Client: The target is a thiamine-binding protein domain-containing protein.

Target sequence: MTNERKEDGDKGRSGSHEYINTVAAVAIAPSGAGEELSKYVAQAVGVIRDSGLKNETNAMFTNIEGDLDDVLRVVRDAALRLASQGHRTGVSLKLDIRPGFRNQMERKPQLVDELLSGQAQSER

Starting minibinder: DDEEEEEDRSLLAKILKRIKRFLLDFVRAAFDEDDEEDEELLEEYYEYFQRAFEKFIRKNKKWDADEQPLVIEINIVADANGGFEVELEQ

Structure prediction before any mutation:
Amino acid sequence: MTNERKEDGDKGRSGSHEYINTVAAVAIAPSGAGEELSKYVAQAVGVIRDSGLKNETNAMFTNIEGDLDDVLRVVRDAALRLASQGHRTGVSLKLDIRPGFRNQMERKPQLVDELLSGQAQSER
Amino acid sequence: DDEEEEEDRSLLAKILKRIKRFLLDFVRAAFDEDDEEDEELLEEYYEYFQRAFEKFIRKNKKWDADEQPLVIEINIVADANGGFEVELEQ
């Protein structure tokens, strides 16, 4: 009975070394924008928000988590949104790269909370 | 020779190659790469990144993802007048 469909492409390619977990903290802003600074910052953040990657914006940075290639592409696209308009553009980027890990935007602060409460949680 | 004990070094090199591509593609997209003067700037940045990543690899030869993340700080300033600055830190 050979009624089964071909699905050989679904196996063997989801290993952690293929996906390279990356957390980024990024701030993208033009210089010399004057009163329109927030408008341009919002454009760059909008590119990140539309990316489909896990993200969170706080007072200083936008955090992103995903595969290394996807994170880098999104940062580039957000920065180029401003640079392509002729703005002098600054990018502050910190990458935390850890193959074999997931959900580090959640787990890193959780571990800190657990240690402060006197408990440690083993997360991998 | 394809599955040698240098898998961790290969992973580090793979990560840095992707970051180098990001930096070079960003430079190309931020400047008009059809401009011959911008092409000279690309060559200067290529040499700079080569040196910076060789140093980074030497500093991180013993990196083990189970023990600690690989942390890289990148600061970029792109100027519409053809200026481009980048710093790489650990």
């Amino acid at each position: 009975m050979t009624n089964e469909r071909k699905e050989d492409g679904d196996k063997g390619r989801s290993g952690s070394h293929e996906y390279i977990n990356t957390v980024a903290a990024v701030a993208i802003a033009p210089s010399g924008a004057g009163e329109e600074l927030s408008k341009y910052v919002a454009q760059a953040v909008g590119v990140i928000r539309d990316s489909g990657l896990k993200n969170e914006t706080n007072a200083m940075f936008t955090n992103i988590e995903g595969d290394l290639d996807d994170v880098l592409r999104v940062v580039r696209d957000a920065a180029l949104r401003l640079a392509s308009q002729g703005h002098r553009t600054g990018v502050s980027l910190k990458l935390d790269i850890r193959p074999g890990f997931r959900n580090q935007m959640e787990r890193k602060p959780q571990l800190v909370d657990e240690l402060l409460s006197g408990q440690a949680q083993s997360e991998r | 020779d394809d599955e040698e004990e240098e898998e961790d070094r290969s992973l580090l090199a793979k990560i840095l190659k992707r970051i180098k591509r990001f930096l070079l593609d960003f430079v190309r997209a931020a400047f008009d790469e059809d401009d011959e003067e911008d092409e000279e700037l690309l060559e200067e940045y290529y040499e700079y990144f080569q040196r910076a990543f060789e140093k980074f690899i030497r500093k991180n030869k013993k990196w083990d993802a189970d023990e600690q993340p690989l942390v890289i700080e990148i600061n970029i300033v792109a100027d519409a007048n053809g200026g481009f600055e980048v710093e790489l830190e650990q």

Consultant: All structures and outcomes here are computed, and none has been tested by experiment.

Client: What happens if the binder's alanine 65 and proline 69 go to glutamine, and isoleucine 72 and valine 77 to tryptophan?

Consultant: That variant is predicted to destabilize the complex greatly. Gln69 adds a hydrogen bond to target Asp96, and Trp77 touches more of the target, but binder loop residues 65 and 66 lose their backbone hydrogen bonds to target Arg98. No single mutation can be blamed.

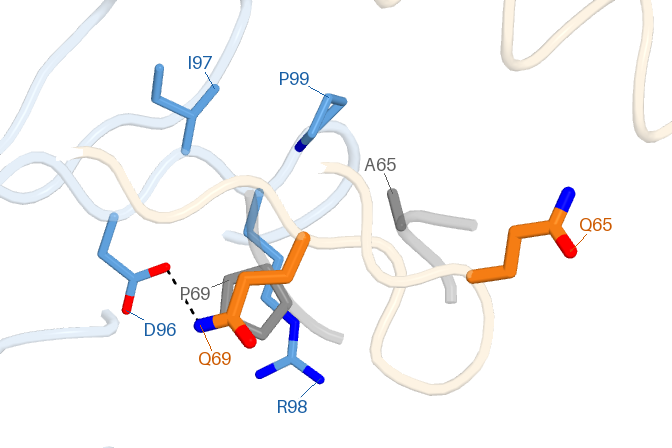
Proline 69 and alanine 65 to glutamine near target Asp96, Arg98 and Pro99, with old side chains gray, new ones orange and target residues blue. Here and below, any dashes link polar atoms that lie close in one sampled model; the text follows the consensus of the predictions, so the two can differ.

Client: And aspartate 25 to glutamate?

Consultant: Predicted stability is about the same. In the binder's first helix, Asp25 only grazes target Arg76, while the longer glutamate forms a salt bridge with it. That brings no clear gain, so aspartate stays.

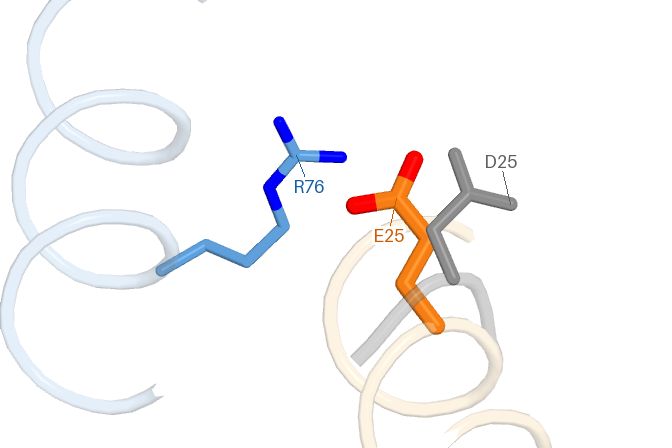
Aspartate 25 to glutamate beside target Arg76.

Client: What about valine 77 to isoleucine?

Consultant: It makes little difference to the prediction. Either side chain on the binder's first strand rests against target Arg88, while binder Ile76 loses its packing on target Val91. The baseline is unchanged.

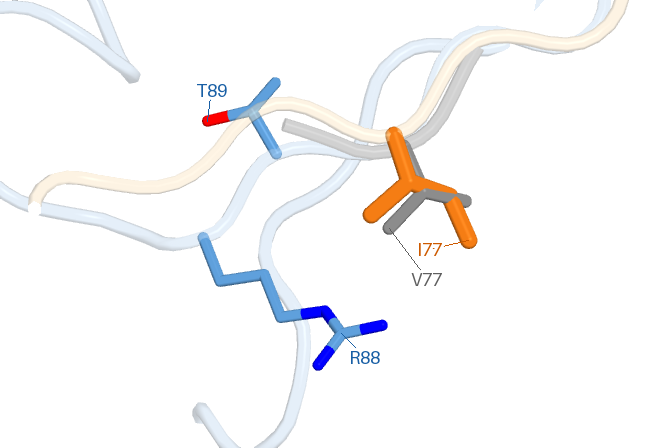
Valine 77 to isoleucine near target Arg88 and Thr89.

Client: How does alanine 29 to leucine fare?

Consultant: It is predicted to stabilize the complex. This helix position still meets target Leu80, and the larger hydrophobic side chain probably covers it better. Binder Glu85 also gains a salt bridge with target Arg88. The Leu29 variant becomes the baseline.

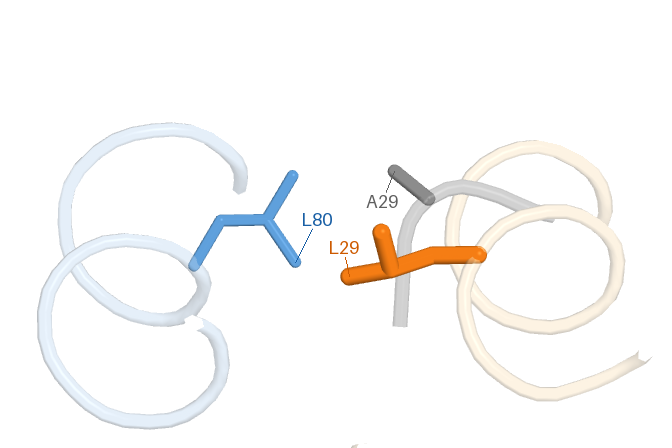
Alanine 29 to leucine beside target Leu80.

Client: And proline 69 to alanine?

Consultant: This is predicted to destabilize the complex. Pro69, in the loop leading into the first strand, lies against target Asp96 and Arg98, and alanine keeps only Arg98. Neighboring contacts also shift, suggesting that proline's rigid ring helps position the loop. Proline stays.

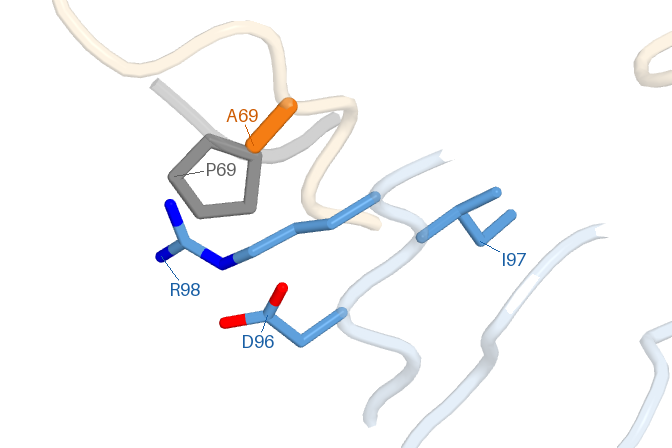
Proline 69 to alanine near target Asp96, Ile97 and Arg98.

Client: What about arginine 18 to leucine, with aspartate 25, tryptophan 63 and proline 69 all to tyrosine?

Consultant: The predicted result is a much less stable complex. Leu18 cannot keep the helix's salt bridge to target Asp69, and Tyr25 loses the one Asp25 makes to target Arg76 in this baseline. Tyr63 gives up tryptophan's contact with target Pro99, and Tyr69 no longer touches target Asp96. Any of these could contribute.

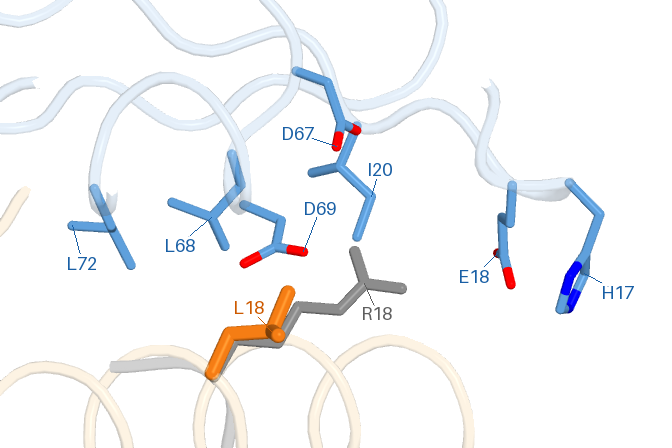
Arginine 18 to leucine near target Leu68 and Asp69.

Client: Suppose we take arginine 18 to lysine, phenylalanine 26 to leucine, alanine 65 to proline and proline 69 to alanine?

Consultant: Together they are predicted to destabilize the complex severely. Lys18 preserves the salt bridge to target Asp69. However, Leu26 touches target Val91 instead of Arg76, Ala79 and Leu80, and the loop loses its hydrogen bonds to target Arg98. Binder Ala78 also loses its backbone pairing with target Thr89.

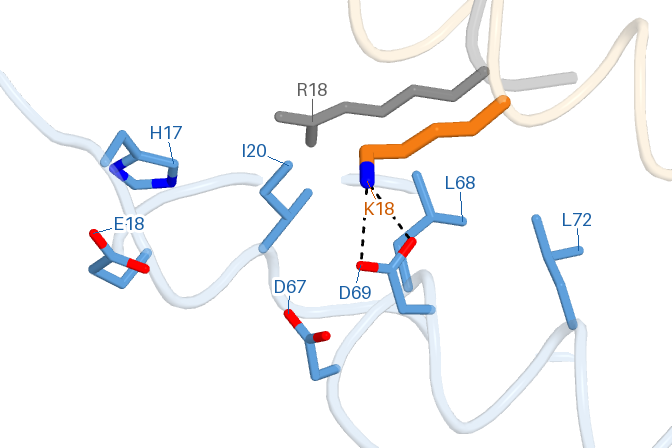
Arginine 18 to lysine near target Leu68 and Asp69.

Client: And arginine 18 to phenylalanine, aspartate 25 to glycine, isoleucine 74 to phenylalanine and alanine 80 to valine?

Consultant: That set is expected to destabilize the complex. Phe18 adds contact with target His17, Phe74 on the strand with Leu95, and Val80 in a loop with Ala83. But the salt bridges to target Asp69 and Arg76 disappear, and glycine may weaken the helix. The extra packing apparently fails to compensate.

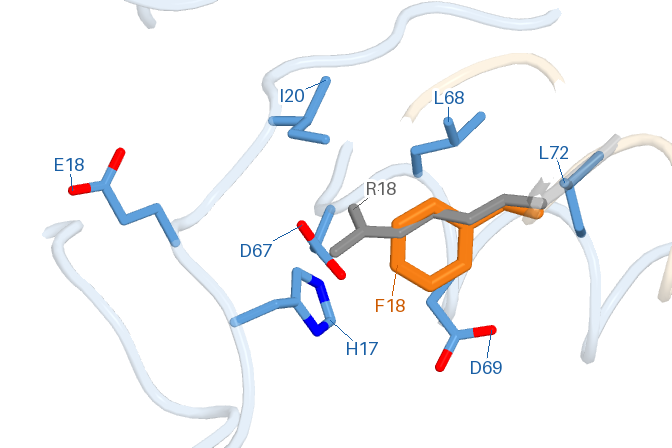
Arginine 18 to phenylalanine near target His17, Leu68 and Asp69.

Client: What of lysine 14 to glycine, phenylalanine 22 to valine, phenylalanine 26 to leucine and glutamate 85 to glutamine?

Consultant: Predicted stability falls. In the helix, Phe22 spans target Leu72, Val75, Arg76 and Leu93, whereas valine reaches only Leu72. Leu26 again shifts to target Val91, so this largely hydrophobic surface probably wants bigger side chains. Gln85 drops the salt bridge to target Arg88, and position 14 has no lasting contact either way.

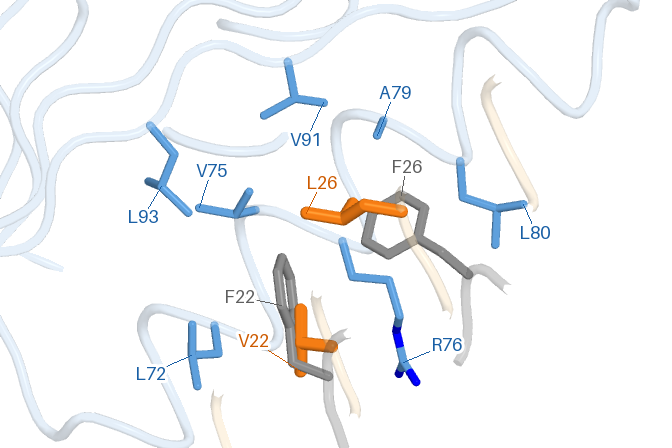
Phenylalanine 22 to valine and phenylalanine 26 to leucine near target Leu72, Val75, Arg76, Ala79, Leu80, Val91 and Leu93.

Client: How about arginine 18 to lysine, lysine 59 to glutamine, leucine 70 to valine and valine 77 to threonine?

Consultant: This combination is predicted to stabilize the complex. Lys18 keeps the salt bridge to target Asp69 and adds packing on Ile20. Val70 keeps its backbone bond to target Ile97 and now packs against it too. Thr77 still meets target Arg88, and Gln59 makes no lasting contact. The loop's hydrogen bonds to target Arg98 vanish, so they seem dispensable. All four mutations enter the baseline, though none can take individual credit.

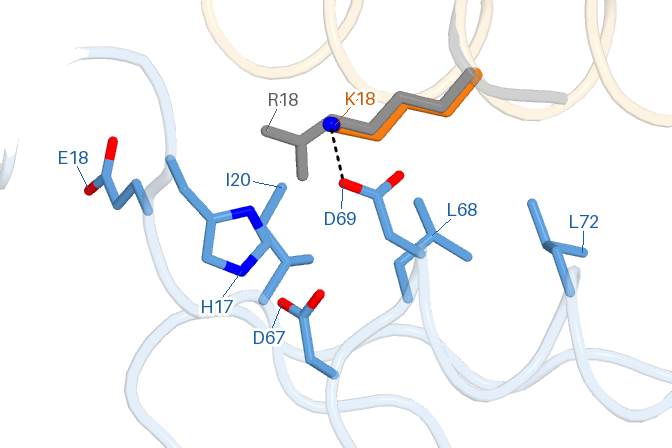
Arginine 18 to lysine near target Ile20, Leu68 and Asp69.

Client: And tyrosine 46 to glutamate, valine 70 to leucine, asparagine 75 to threonine and threonine 77 to glycine?

Consultant: These are predicted to destabilize the complex sharply. Along the strand, Leu70 stops packing on target Ile97, Thr75 loses asparagine's hydrogen bond to target Ser92, and Gly77 leaves target Arg88. Flexible glycine may also explain why Ala78 unpairs from target Thr89. Position 46, in the second helix, has no steady target contact, so any effect there is presumably indirect.

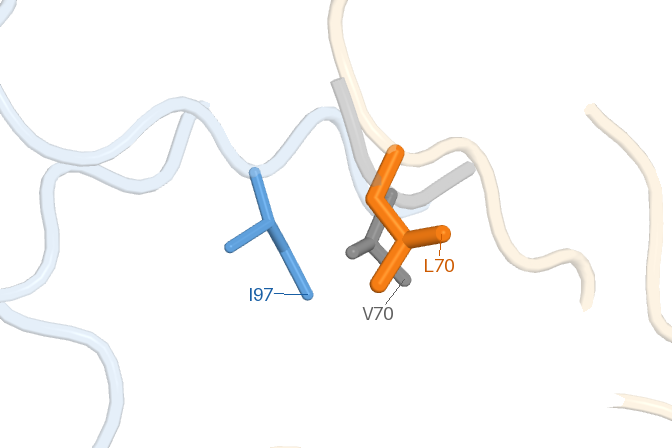
Valine 70 to leucine beside target Ile97.

Client: What about tyrosine 48 to glutamate, proline 69 to serine, asparagine 75 to threonine and isoleucine 76 to leucine?

Consultant: The complex is predicted to be far less stable. Thr75 again lacks the bond to target Ser92, although Leu76 keeps its backbone pairing with target Val91 and adds packing. Ser69 still touches target Arg98, and position 48 has no lasting contact. These modest changes hardly explain so large a drop.

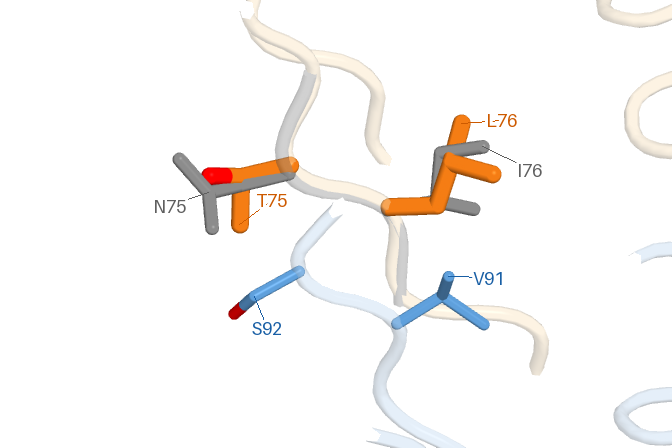
Isoleucine 76 to leucine and asparagine 75 to threonine near target Val91 and Ser92.

Client: And proline 69 to serine alone?

Consultant: By itself, it is predicted to destabilize the complex greatly, so it could account for the previous result. Contact with target Arg98 persists, and binder Glu67 even gains a salt bridge to it, while Asp25 stops packing on target Arg76. The contacts offer little explanation, but as with alanine, lost loop rigidity is a plausible cause.

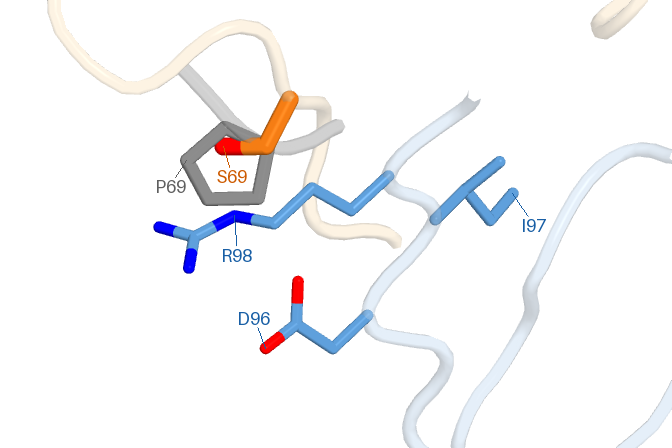
Proline 69 to serine near target Asp96, Ile97 and Arg98.

Client: What about phenylalanine 22 to valine, aspartate 66 to leucine, glutamate 73 to lysine and isoleucine 76 to leucine?

Consultant: A large loss of stability is predicted. Val22 again reaches only target Leu72, and Lys73 replaces a salt bridge to target Lys94 with a nearby like charge. Leu76 loses the backbone bond to target Val91, and Asn75 its bond to target Ser92. Position 66 had little contact to lose. Both helix and strand appear to suffer.

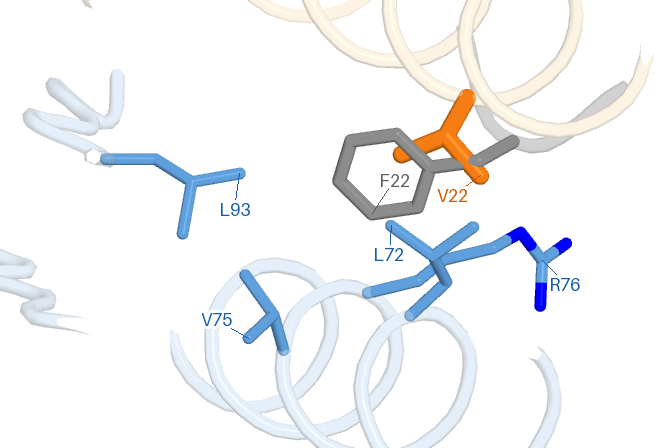
Phenylalanine 22 to valine near target Leu72, Val75, Arg76 and Leu93.

Client: And glutamate 73 to aspartate?

Consultant: Predicted stability is essentially unchanged. The shorter side chain still lies against target Lys94 but loses the salt bridge, which therefore seems to contribute little. Glutamate stays.

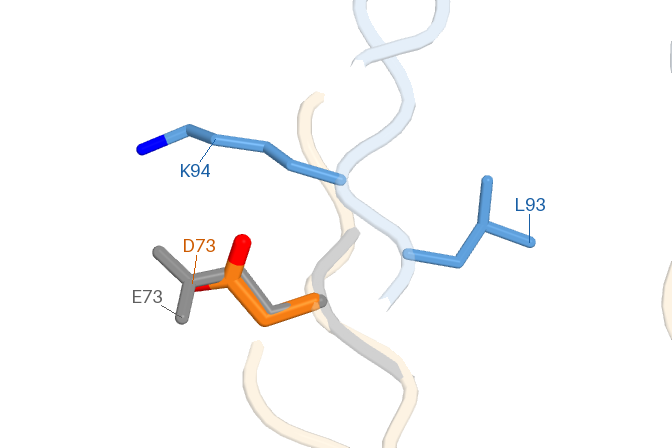
Glutamate 73 to aspartate near target Leu93 and Lys94.

Client: What about valine 70 to isoleucine?

Consultant: The prediction is about level with the baseline, so valine stays. Both residues hydrogen-bond to the backbone of target Ile97 and pack against it. Unlike leucine, both branch at the beta carbon, which generally suits a strand.

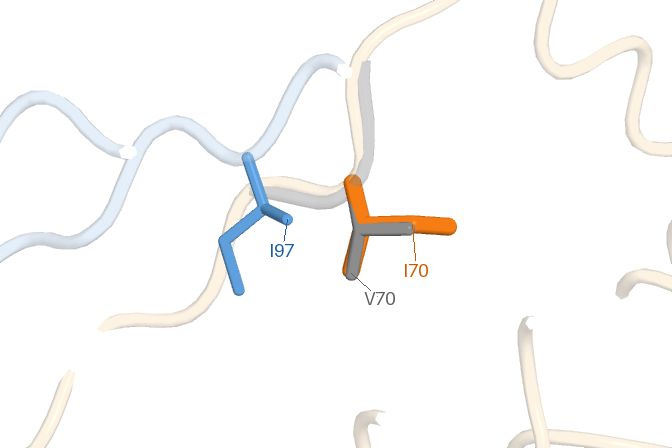
Valine 70 to isoleucine beside target Ile97.

Client: Which design comes out best overall?

Consultant: The one combining alanine 29 to leucine, arginine 18 to lysine, lysine 59 to glutamine, leucine 70 to valine and valine 77 to threonine. Its complex is predicted to be far more stable than the starting one, and its interface is modelled with confidence.

Final sequence: DDEEEEEDRSLLAKILKKIKRFLLDFVRLAFDEDDEEDEELLEEYYEYFQRAFEKFIRQNKKWDADEQPVVIEINITADANGGFEVELEQ

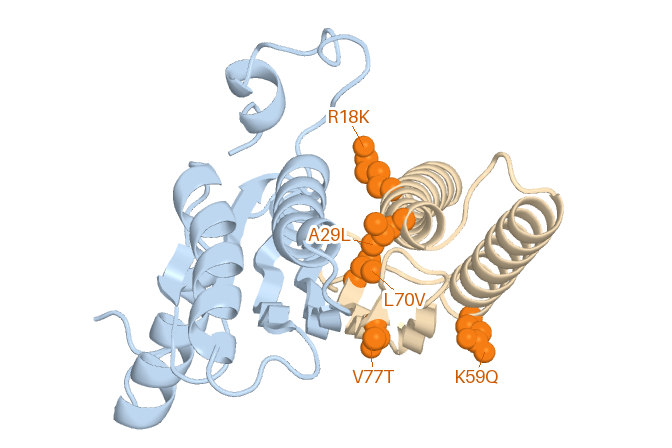
The whole final complex, with the target pale blue, the binder pale orange and side chains that differ from the start as orange spheres.

Client: So what does this target want from a binder?

Consultant: The predictions favor a strand and a helix working together. Binder residues 70, 72, 74, 76 and 78 pair backbones with target Ile97, Leu95, Leu93, Val91 and Thr89. Valine or isoleucine suits position 70, and Pro69 should lead into the strand, since alanine and serine each lower predicted stability on their own.

On the helix, the predictions favor large hydrophobic residues: Phe22 against target Leu72, Val75 and Leu93, Phe26 against Arg76 and Ala79, and Leu29 against Leu80. They also lean toward a positive charge at 18 facing target Asp69, Asn75 facing Ser92, and an acid of either length at 25 and 73, facing Arg76 and Lys94.

Above all, avoid replacing Pro69. On the weaker evidence of combined mutations, also avoid shrinking the two phenylalanines, putting glycine in the pairing strand or placing a positive charge opposite target Lys94.